# Designing a minibinder against a Paenibacillus S-layer homology domain

How can a small helical protein cover a surface where greasy side chains and charges lie side by side? That was the problem posed by this site on an S-layer homology domain-containing protein from Paenibacillus sp. N3.4. Burying its nonpolar groups meant displacing water from their polar neighbours, which then needed new partners. Every structure and binding effect described here was computed, not measured.

The target sequence: MMIIDEPSMVSDKPLPSFSDISEYWAEANIKQAVRARIVNGYPDGTFKPKATVTQAEFVVMLMNALKPQAEGNALTFTDSAKIGAWAQKSISQAVQAGLIHGYEDGSLRPDAEITPAEMAVVIAKALGQSDEANAAVSFADDRDIPAWAKGSVAFVQKKGIVQGKSNNIFAPQKHATRAEAVTVLLNMLAQMN

The starting minibinder, 63 residues long: MKYKDLTEKQIAEFLEAFYHFLKREGDKEDALYVAGELYLLQIVEDDEEYEYKLNQMRKIINQ

This is the structural model for those sequences.
Amino acid sequence: MMIIDEPSMVSDKPLPSFSDISEYWAEANIKQAVRARIVNGYPDGTFKPKATVTQAEFVVMLMNALKPQAEGNALTFTDSAKIGAWAQKSISQAVQAGLIHGYEDGSLRPDAEITPAEMAVVIAKALGQSDEANAAVSFADDRDIPAWAKGSVAFVQKKGIVQGKSNNIFAPQKHATRAEAVTVLLNMLAQMN
Amino acid sequence: MKYKDLTEKQIAEFLEAFYHFLKREGDKEDALYVAGELYLLQIVEDDEEYEYKLNQMRKIINQ
């Protein structure tokens, strides 16, 4: 087992370095998210920027970014038993704050991989936005954006929180990556300053 | 600087996270880091406290 007391006792740590983000589009955002203690990384020196993120994992990352003080109430989703202890606090806080409500069938689906449309809804609520019918969505694939997310996607696009991929694509139902999750969380935090 | 040890409840919660992610990650050290990211970051104030508590858990899972 490695003894790390001596070199790791220095309080001024540089930005982290990960072998799998060099020249990656999200490199600066990933480093900043680790510094802000939103996420960490793997012991082999990788971040896994292209790995997908589940609903429960995103909510924990969201609460790590927001650092709420209020406690949440007991969870009442139809699948609450599937929510691991590691996510219970963060999910209950997010529900209490009105940031997540679950699906129409009453489920949370904690192990389902989150989508950009779902992230947009959560981020818009975190910023205090009600759905706005008059906000324009200008992504090339706007017809693929589900009706329940259109107002939220328009809001986060207007705020510059999401800027689209190549060819102005939002990809509302693709599974979001760790890099995308940390990027939208940092952009959300920038709007709160 | 003195950091509080994890409580018995916190140790149990971390261990539940660790074994949950061990099934996905397949490696103890990877699972330790994932559980640290998803549980410890919620409850620690700074990087030194994080490393202190992660090392506490590393000792436990290797016993």
């Amino acid at each position: 087992m490695m003894i790390i007391d001596e070199p790791s006792m220095v309080s001024d740590k540089p930005l982290p370095s990960f072998s799998d983000i060099s020249e990656y589009w999200a490199e600066a955002n990933i480093k900043q998210a680790v510094r802000a203690r939103i996420v960490n990384g793997y012991p082999d020196g990788t971040f896994k920027p292209k790995a997908t993120v589940t609903q429960a994992e995103f909510v924990v990352m969201l609460m790590n970014a927001l650092k709420p003080q209020a406690e949440g109430n007991a969870l009442t989703f139809t699948d609450s038993a599937k929510i691991g202890a590691w996510a219970q606090k963060s999910i209950s806080q997010a529900v209490q704050a009105g940031l997540i409500h679950g699906y129409e069938d009453g489920s949370l689906r904690p192990d389902a991989e989150i989508t950009p449309a779902e992230m947009a809804v959560v981020i818009a609520k975190a910023l205090g936005q009600s759905d706005e019918a008059n906000a324009a969505v200008s992504f090339a694939d706007d017809r693929d954006i589900p009706a329940w997310a259109k107002g939220s996607v328009a809001f986060v696009q207007k705020k510059g929180i999401v800027q689209g991929k190549s060819n102005n694509i939002f990809a509302p139902q693709k599974h979001a990556t760790r890099a995308e999750a940390v990027t939208v969380l940092l952009n959300m935090l920038a709007q709160m300053n | 600087m003195k950091y509080k040890d994890l409580t018995e409840k916190q140790i149990a919660e971390f261990l539940e996270a660790f074994y949950h992610f061990l099934k996905r990650e397949g490696d103890k050290e990877d699972a330790l880091y994932v559980a640290g990211e998803l549980y410890l970051l919620q409850i620690v104030e700074d990087d030194e406290e994080y490393e202190y508590k992660l090392n506490q858990m590393r000792k436990i899972i290797n016993q």

The binder's first helix lay against the target's Trp86 and Glu57, while its second followed the target loop from Arg37 to Pro43. Each candidate was built from, and compared with, the best so far, called the working design.

1. Once Glu37 to Gln, Tyr39 to Val and Glu48 to Gln were made, the binder was predicted to grip more loosely. No reliable pose emerged. The substitutions removed the charge that paired with target Arg178 and a ring that rested on target Trp86, and either loss could have mattered.

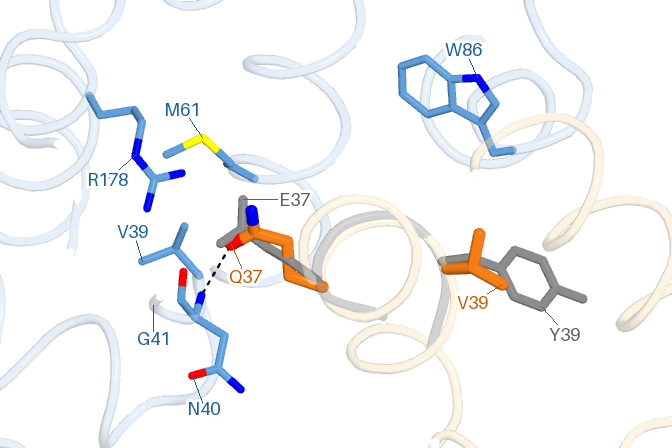
Glu37 to Gln and Tyr39 to Val near target Arg178 and Trp86, with old side chains gray, new ones orange and target residues blue. Each close-up shows one of several predicted models, with close polar atoms joined by dashes; the discussion ignores those that don't recur across predictions.

2. Val44 to Thr likely made a tighter binder, by the calculation. This loop valine had no lasting target contact, whereas threonine, similar in shape but carrying a hydroxyl, hydrogen-bonded to target Arg37 through both side chain and backbone. This became the working design.

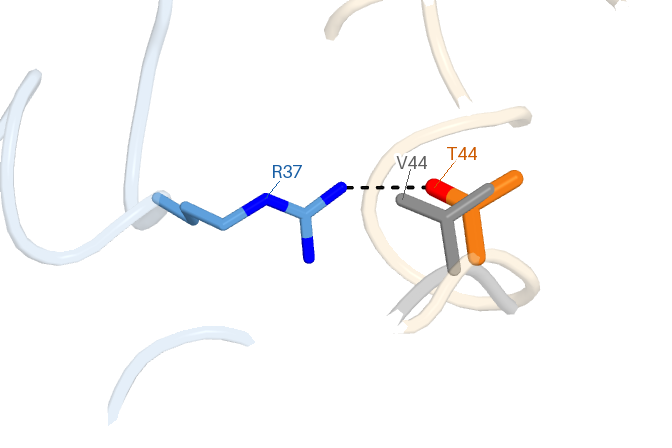
Val44 to Thr beside target Arg37.

3. Modelling Tyr39 to Asp with Leu41 to Lys suggested far poorer binding, with no dependable pose. Tyrosine had covered target Trp86, and leucine had touched target Arg37 and Val39. Charges plausibly suited these packing positions badly, especially lysine beside arginine.

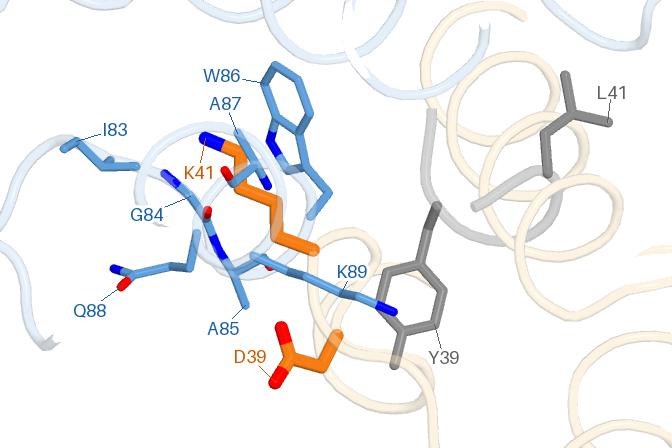
Tyr39 to Asp and Leu41 to Lys, laid onto the earlier pose, with target Trp86 and Lys89.

4. Next came Leu38 to Gln and Leu41 to Gln, and this binder was predicted to bind more strongly. Gln38 kept leucine's packing against target Glu57, Val60 and Trp86, while Gln41 hydrogen-bonded to target Arg37 and Asn40. Neutral amides may have suited these partly polar surroundings. Both were carried forward.

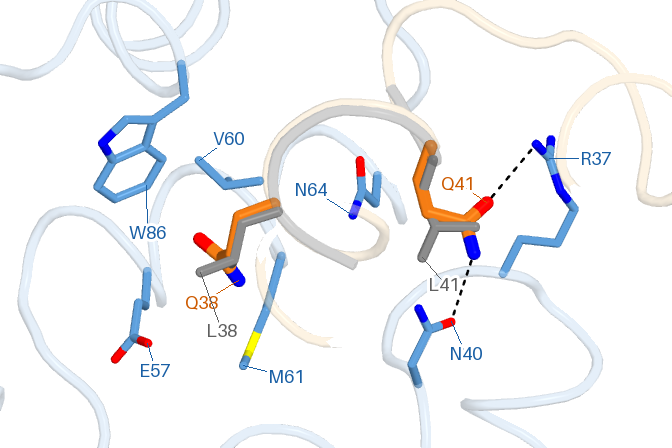
Leu38 to Gln and Leu41 to Gln among target Arg37, Asn40, Glu57, Val60 and Trp86.

5. With Arg24 to Gln and Glu29 to Leu in place, the modelled grip loosened. The salt bridge from position 24 to target Glu57 disappeared, and Leu29 only grazed target Pro43, where glutamate had packed. The lost charge pair was a plausible cause, though it was not isolated.

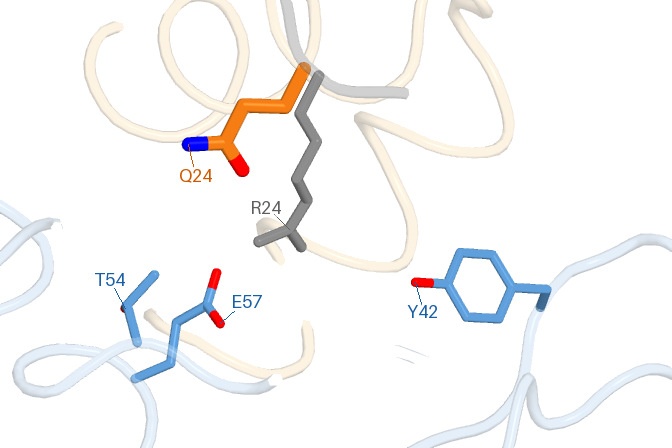
Arg24 to Gln near target Glu57, Tyr42 and Thr54.

6. Arg24 to Lys with Glu37 to Met gave a much looser binder in the prediction. Lysine preserved the bridge to target Glu57. Methionine packed along the target loop but gave up glutamate's bridge to Arg178 and its hydrogen bond to the Asn40 backbone, making it the likelier culprit.

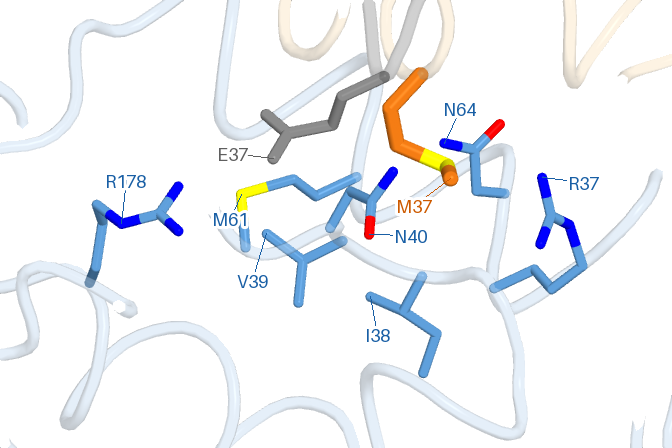
Glu37 to Met near target Val39, Asn40 and Arg178.

7. The calculation for Phe21 to Asn pointed to far poorer binding, and the binder found no convincing placement. Phenylalanine had packed against target Glu57 and Trp86. As this substitution came alone, it argued that a small amide could not replace the ring's broad surface.

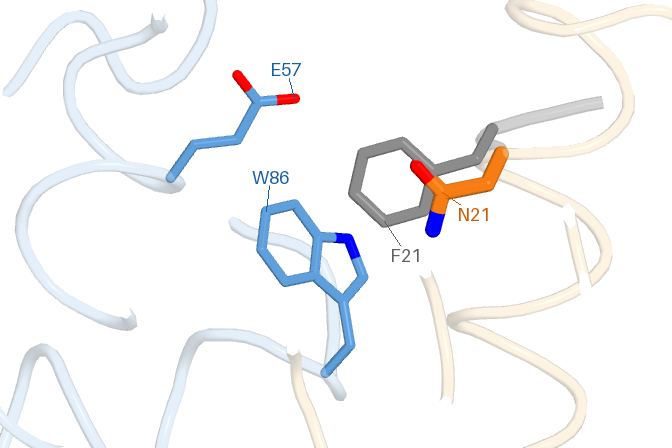
Phe21 to Asn beside target Glu57 and Trp86.

8. The next candidate combined Gln38 to His, Tyr39 to Leu and Gln41 to Ile, and was predicted to bind much more weakly. His38 gained a hydrogen bond to target Glu57, and Leu39 still touched target Trp86. However, Ile41 could not keep the hydrogen bonds to target Arg37 and Asn40, and binder Gln42 lost its bond to the Trp86 backbone. Added together, these losses may have outweighed the gain.

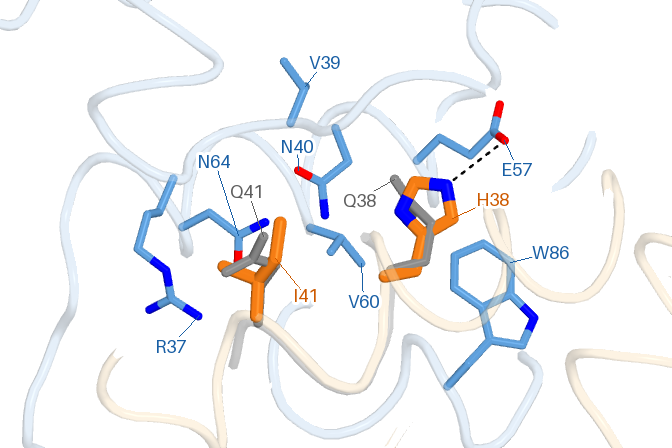
Gln38 to His and Gln41 to Ile among target Arg37, Asn40, Glu57 and Trp86.

9. Once Glu25 to Gln and Glu37 to Asp were made, the predicted grip was far looser and the pose uncertain. Glu25 had bonded to target Tyr42 and paired with target Lys48, while Glu37 had reached target Arg178. Neutralising one acid and shortening the other put both salt bridges at risk.

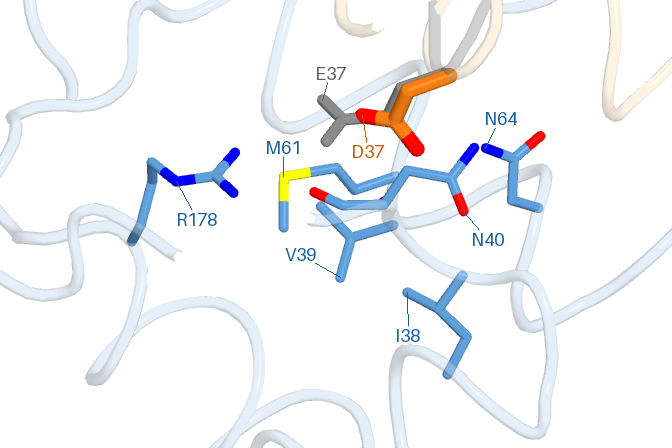
Glu37 to Asp near target Asn40, Asn64 and Arg178.

10. Glu16 to Asp with Glu37 to Asp likely made a looser binder in the model. Asp16 kept its bond to the target Ala85 backbone but left Gly84. Asp37 still held target Asn40, yet no longer bridged to Arg178, suggesting that this position needed reach as well as charge.

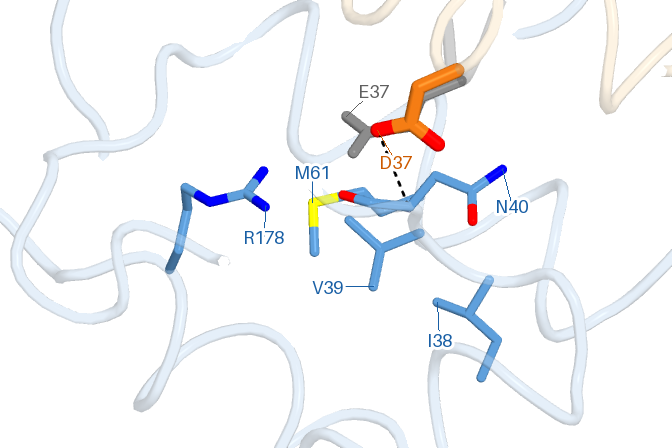
Glu37 to Asp with target Val39, Asn40 and Arg178.

11. Modelling Gln41 to Ser suggested poorer binding. Glutamine had packed on target Arg37 and hydrogen-bonded to it and to Asn40, whereas serine merely brushed Arg37 and Asn64. It was apparently too short to fill the position.

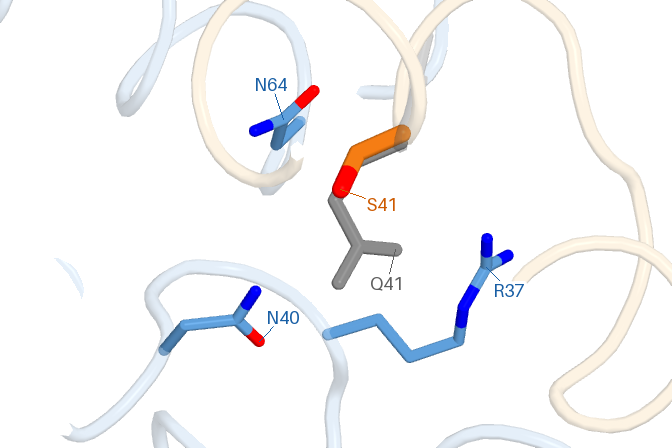
Gln41 to Ser near target Arg37, Asn40 and Asn64.

12. Arg24 to Pro was evaluated next, and the binder was expected to bind far more weakly. No trustworthy pose remained. Proline removed the charge facing target Glu57 and, lacking a backbone amide hydrogen, probably also disturbed the first helix.

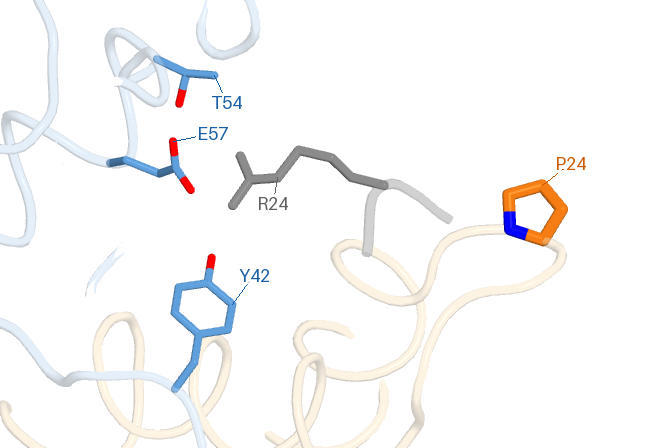
Arg24 to Pro, laid onto the earlier pose, near target Glu57 and Tyr42.

13. With Gly36 to Val and Glu37 to Asp, the computed grip was much looser, and the complex could not be placed reliably. Glycine had only skimmed target Asn40. A branched side chain may have crowded that spot or strained the helix, compounding the shortened acid next door.

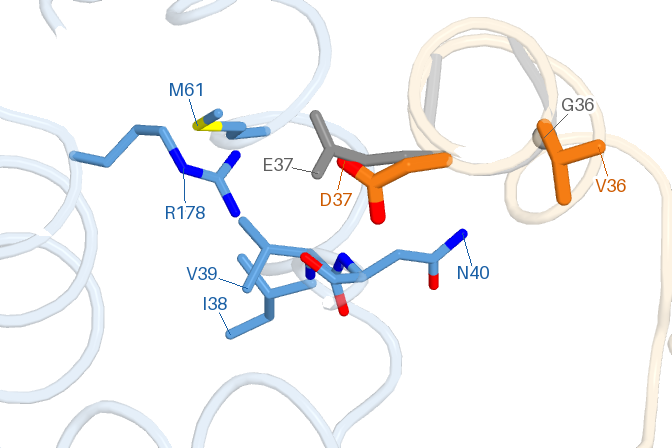
Gly36 to Val and Glu37 to Asp, laid onto the earlier pose, near target Asn40 and Arg178.

14. Asp46 to Glu, Glu48 to Arg and Glu51 to Lys together made a far looser binder in the prediction, with no settled pose. Asp46 had scarcely touched target Arg37, and the other two had no persistent target partner, so the contacts did not explain this result.

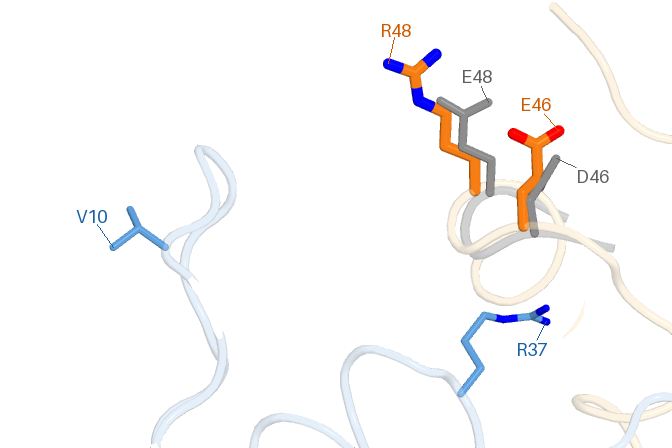
Asp46 to Glu and Glu48 to Arg with target Val10 and Arg37.

15. The calculation for His20 to Tyr, Gln41 to Leu and Thr44 to Val suggested better binding. Tyr20 kept histidine's packing on target Trp86 and added a hydrogen bond to target Asp111. Positions 41 and 44 returned to their starting residues and surrendered their hydrogen bonds, though Leu41 packed on target Arg37 and Val39. Tyrosine's reach may have compensated, but it was not tested alone. All three entered the working design.

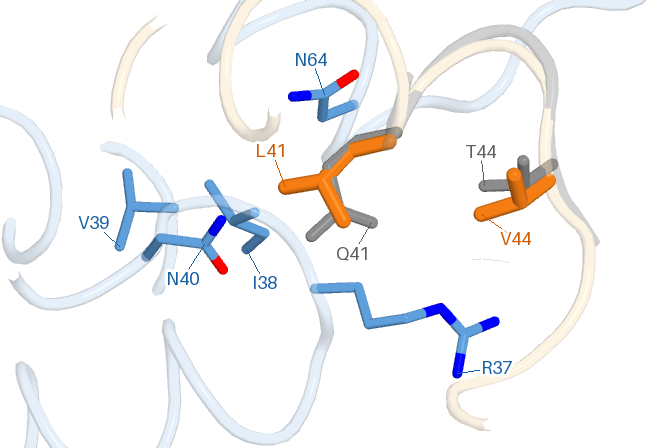
Gln41 to Leu and Thr44 to Val near target Arg37, Val39 and Asn40.

16. Then came Phe21 to Tyr and Glu45 to Pro, and this binder was predicted to bind more strongly. Tyr21 retained the ring's packing and added a hydrogen bond to target Glu57. Pro45 kept the backbone bond to target Arg37 and may have stiffened the binder's loop. Both were kept, their separate shares unknown.

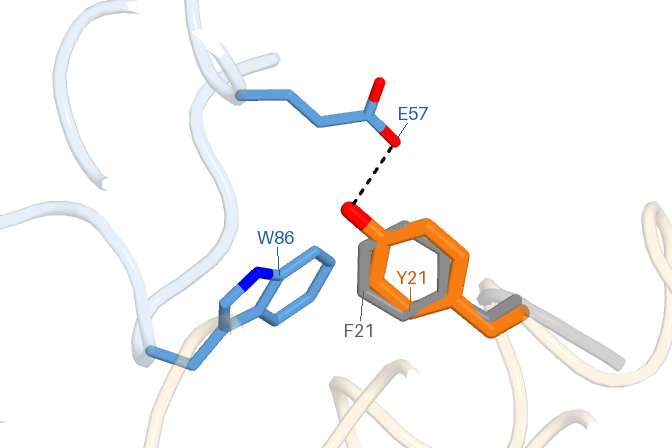
Phe21 to Tyr beside target Glu57 and Trp86.

17. Once Glu13 to Ser, Gln38 to His and Tyr50 to Glu were made, the predicted grip was far looser, with no credible pose. Glu13 had been marginal to the interface, but Gln38 had packed on target Glu57 and Val60, and Tyr50 had bonded to target Asn40. A rigid ring at 38 or the loss of tyrosine could have been responsible.

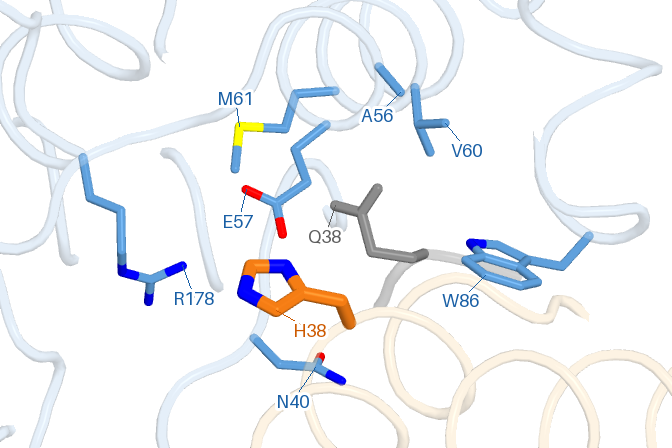
Gln38 to His, laid onto the earlier pose, near target Glu57, Val60 and Trp86.

The best design was therefore candidate 16, predicted to bind far better than the start, with a confidently modelled interface. Its net substitutions were His20 to Tyr, Phe21 to Tyr, Leu38 to Gln and Glu45 to Pro.

The final sequence: MKYKDLTEKQIAEFLEAFYYYLKREGDKEDALYVAGEQYLLQIVPDDEEYEYKLNQMRKIINQ

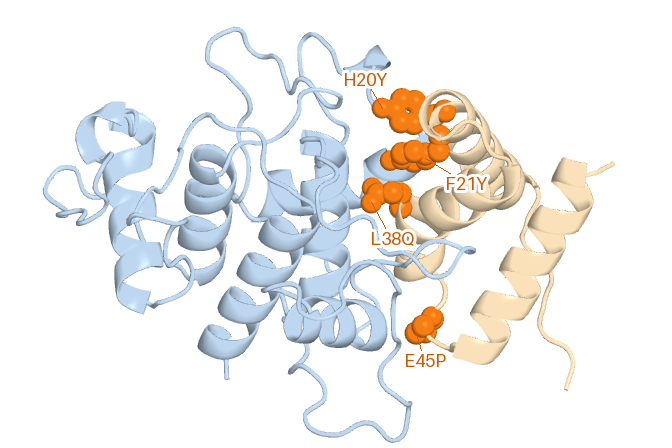
The final complex, with the target pale blue, the binder pale orange and side chains that differ from the start as orange spheres.

So what did this target want? The predictions favored aromatic rings at binder positions 20, 21 and 39 around target Trp86, with the hydroxyls of Tyr20 and Tyr21 reaching target Asp111 and Glu57. They favored full-length charged partners: Glu37 for target Arg178, Arg24 for target Glu57 and Glu25 for target Lys48. Glutamine suited position 38, while position 41 accepted leucine or glutamine, each long enough to lie against target Arg37. Binder Tyr33 and Val34 covered target Tyr42, and Gln42 bonded to target Ser90, although these three were never varied.

The clearest things to avoid, each tested alone, were asparagine at 21, proline at 24 and serine at 41. Every candidate that replaced Glu37 or Tyr39, or put histidine at 38, also lost predicted affinity, though always alongside other substitutions. Overall, the predictions favored side chains that kept the packing while offering a polar group within reach of a target partner.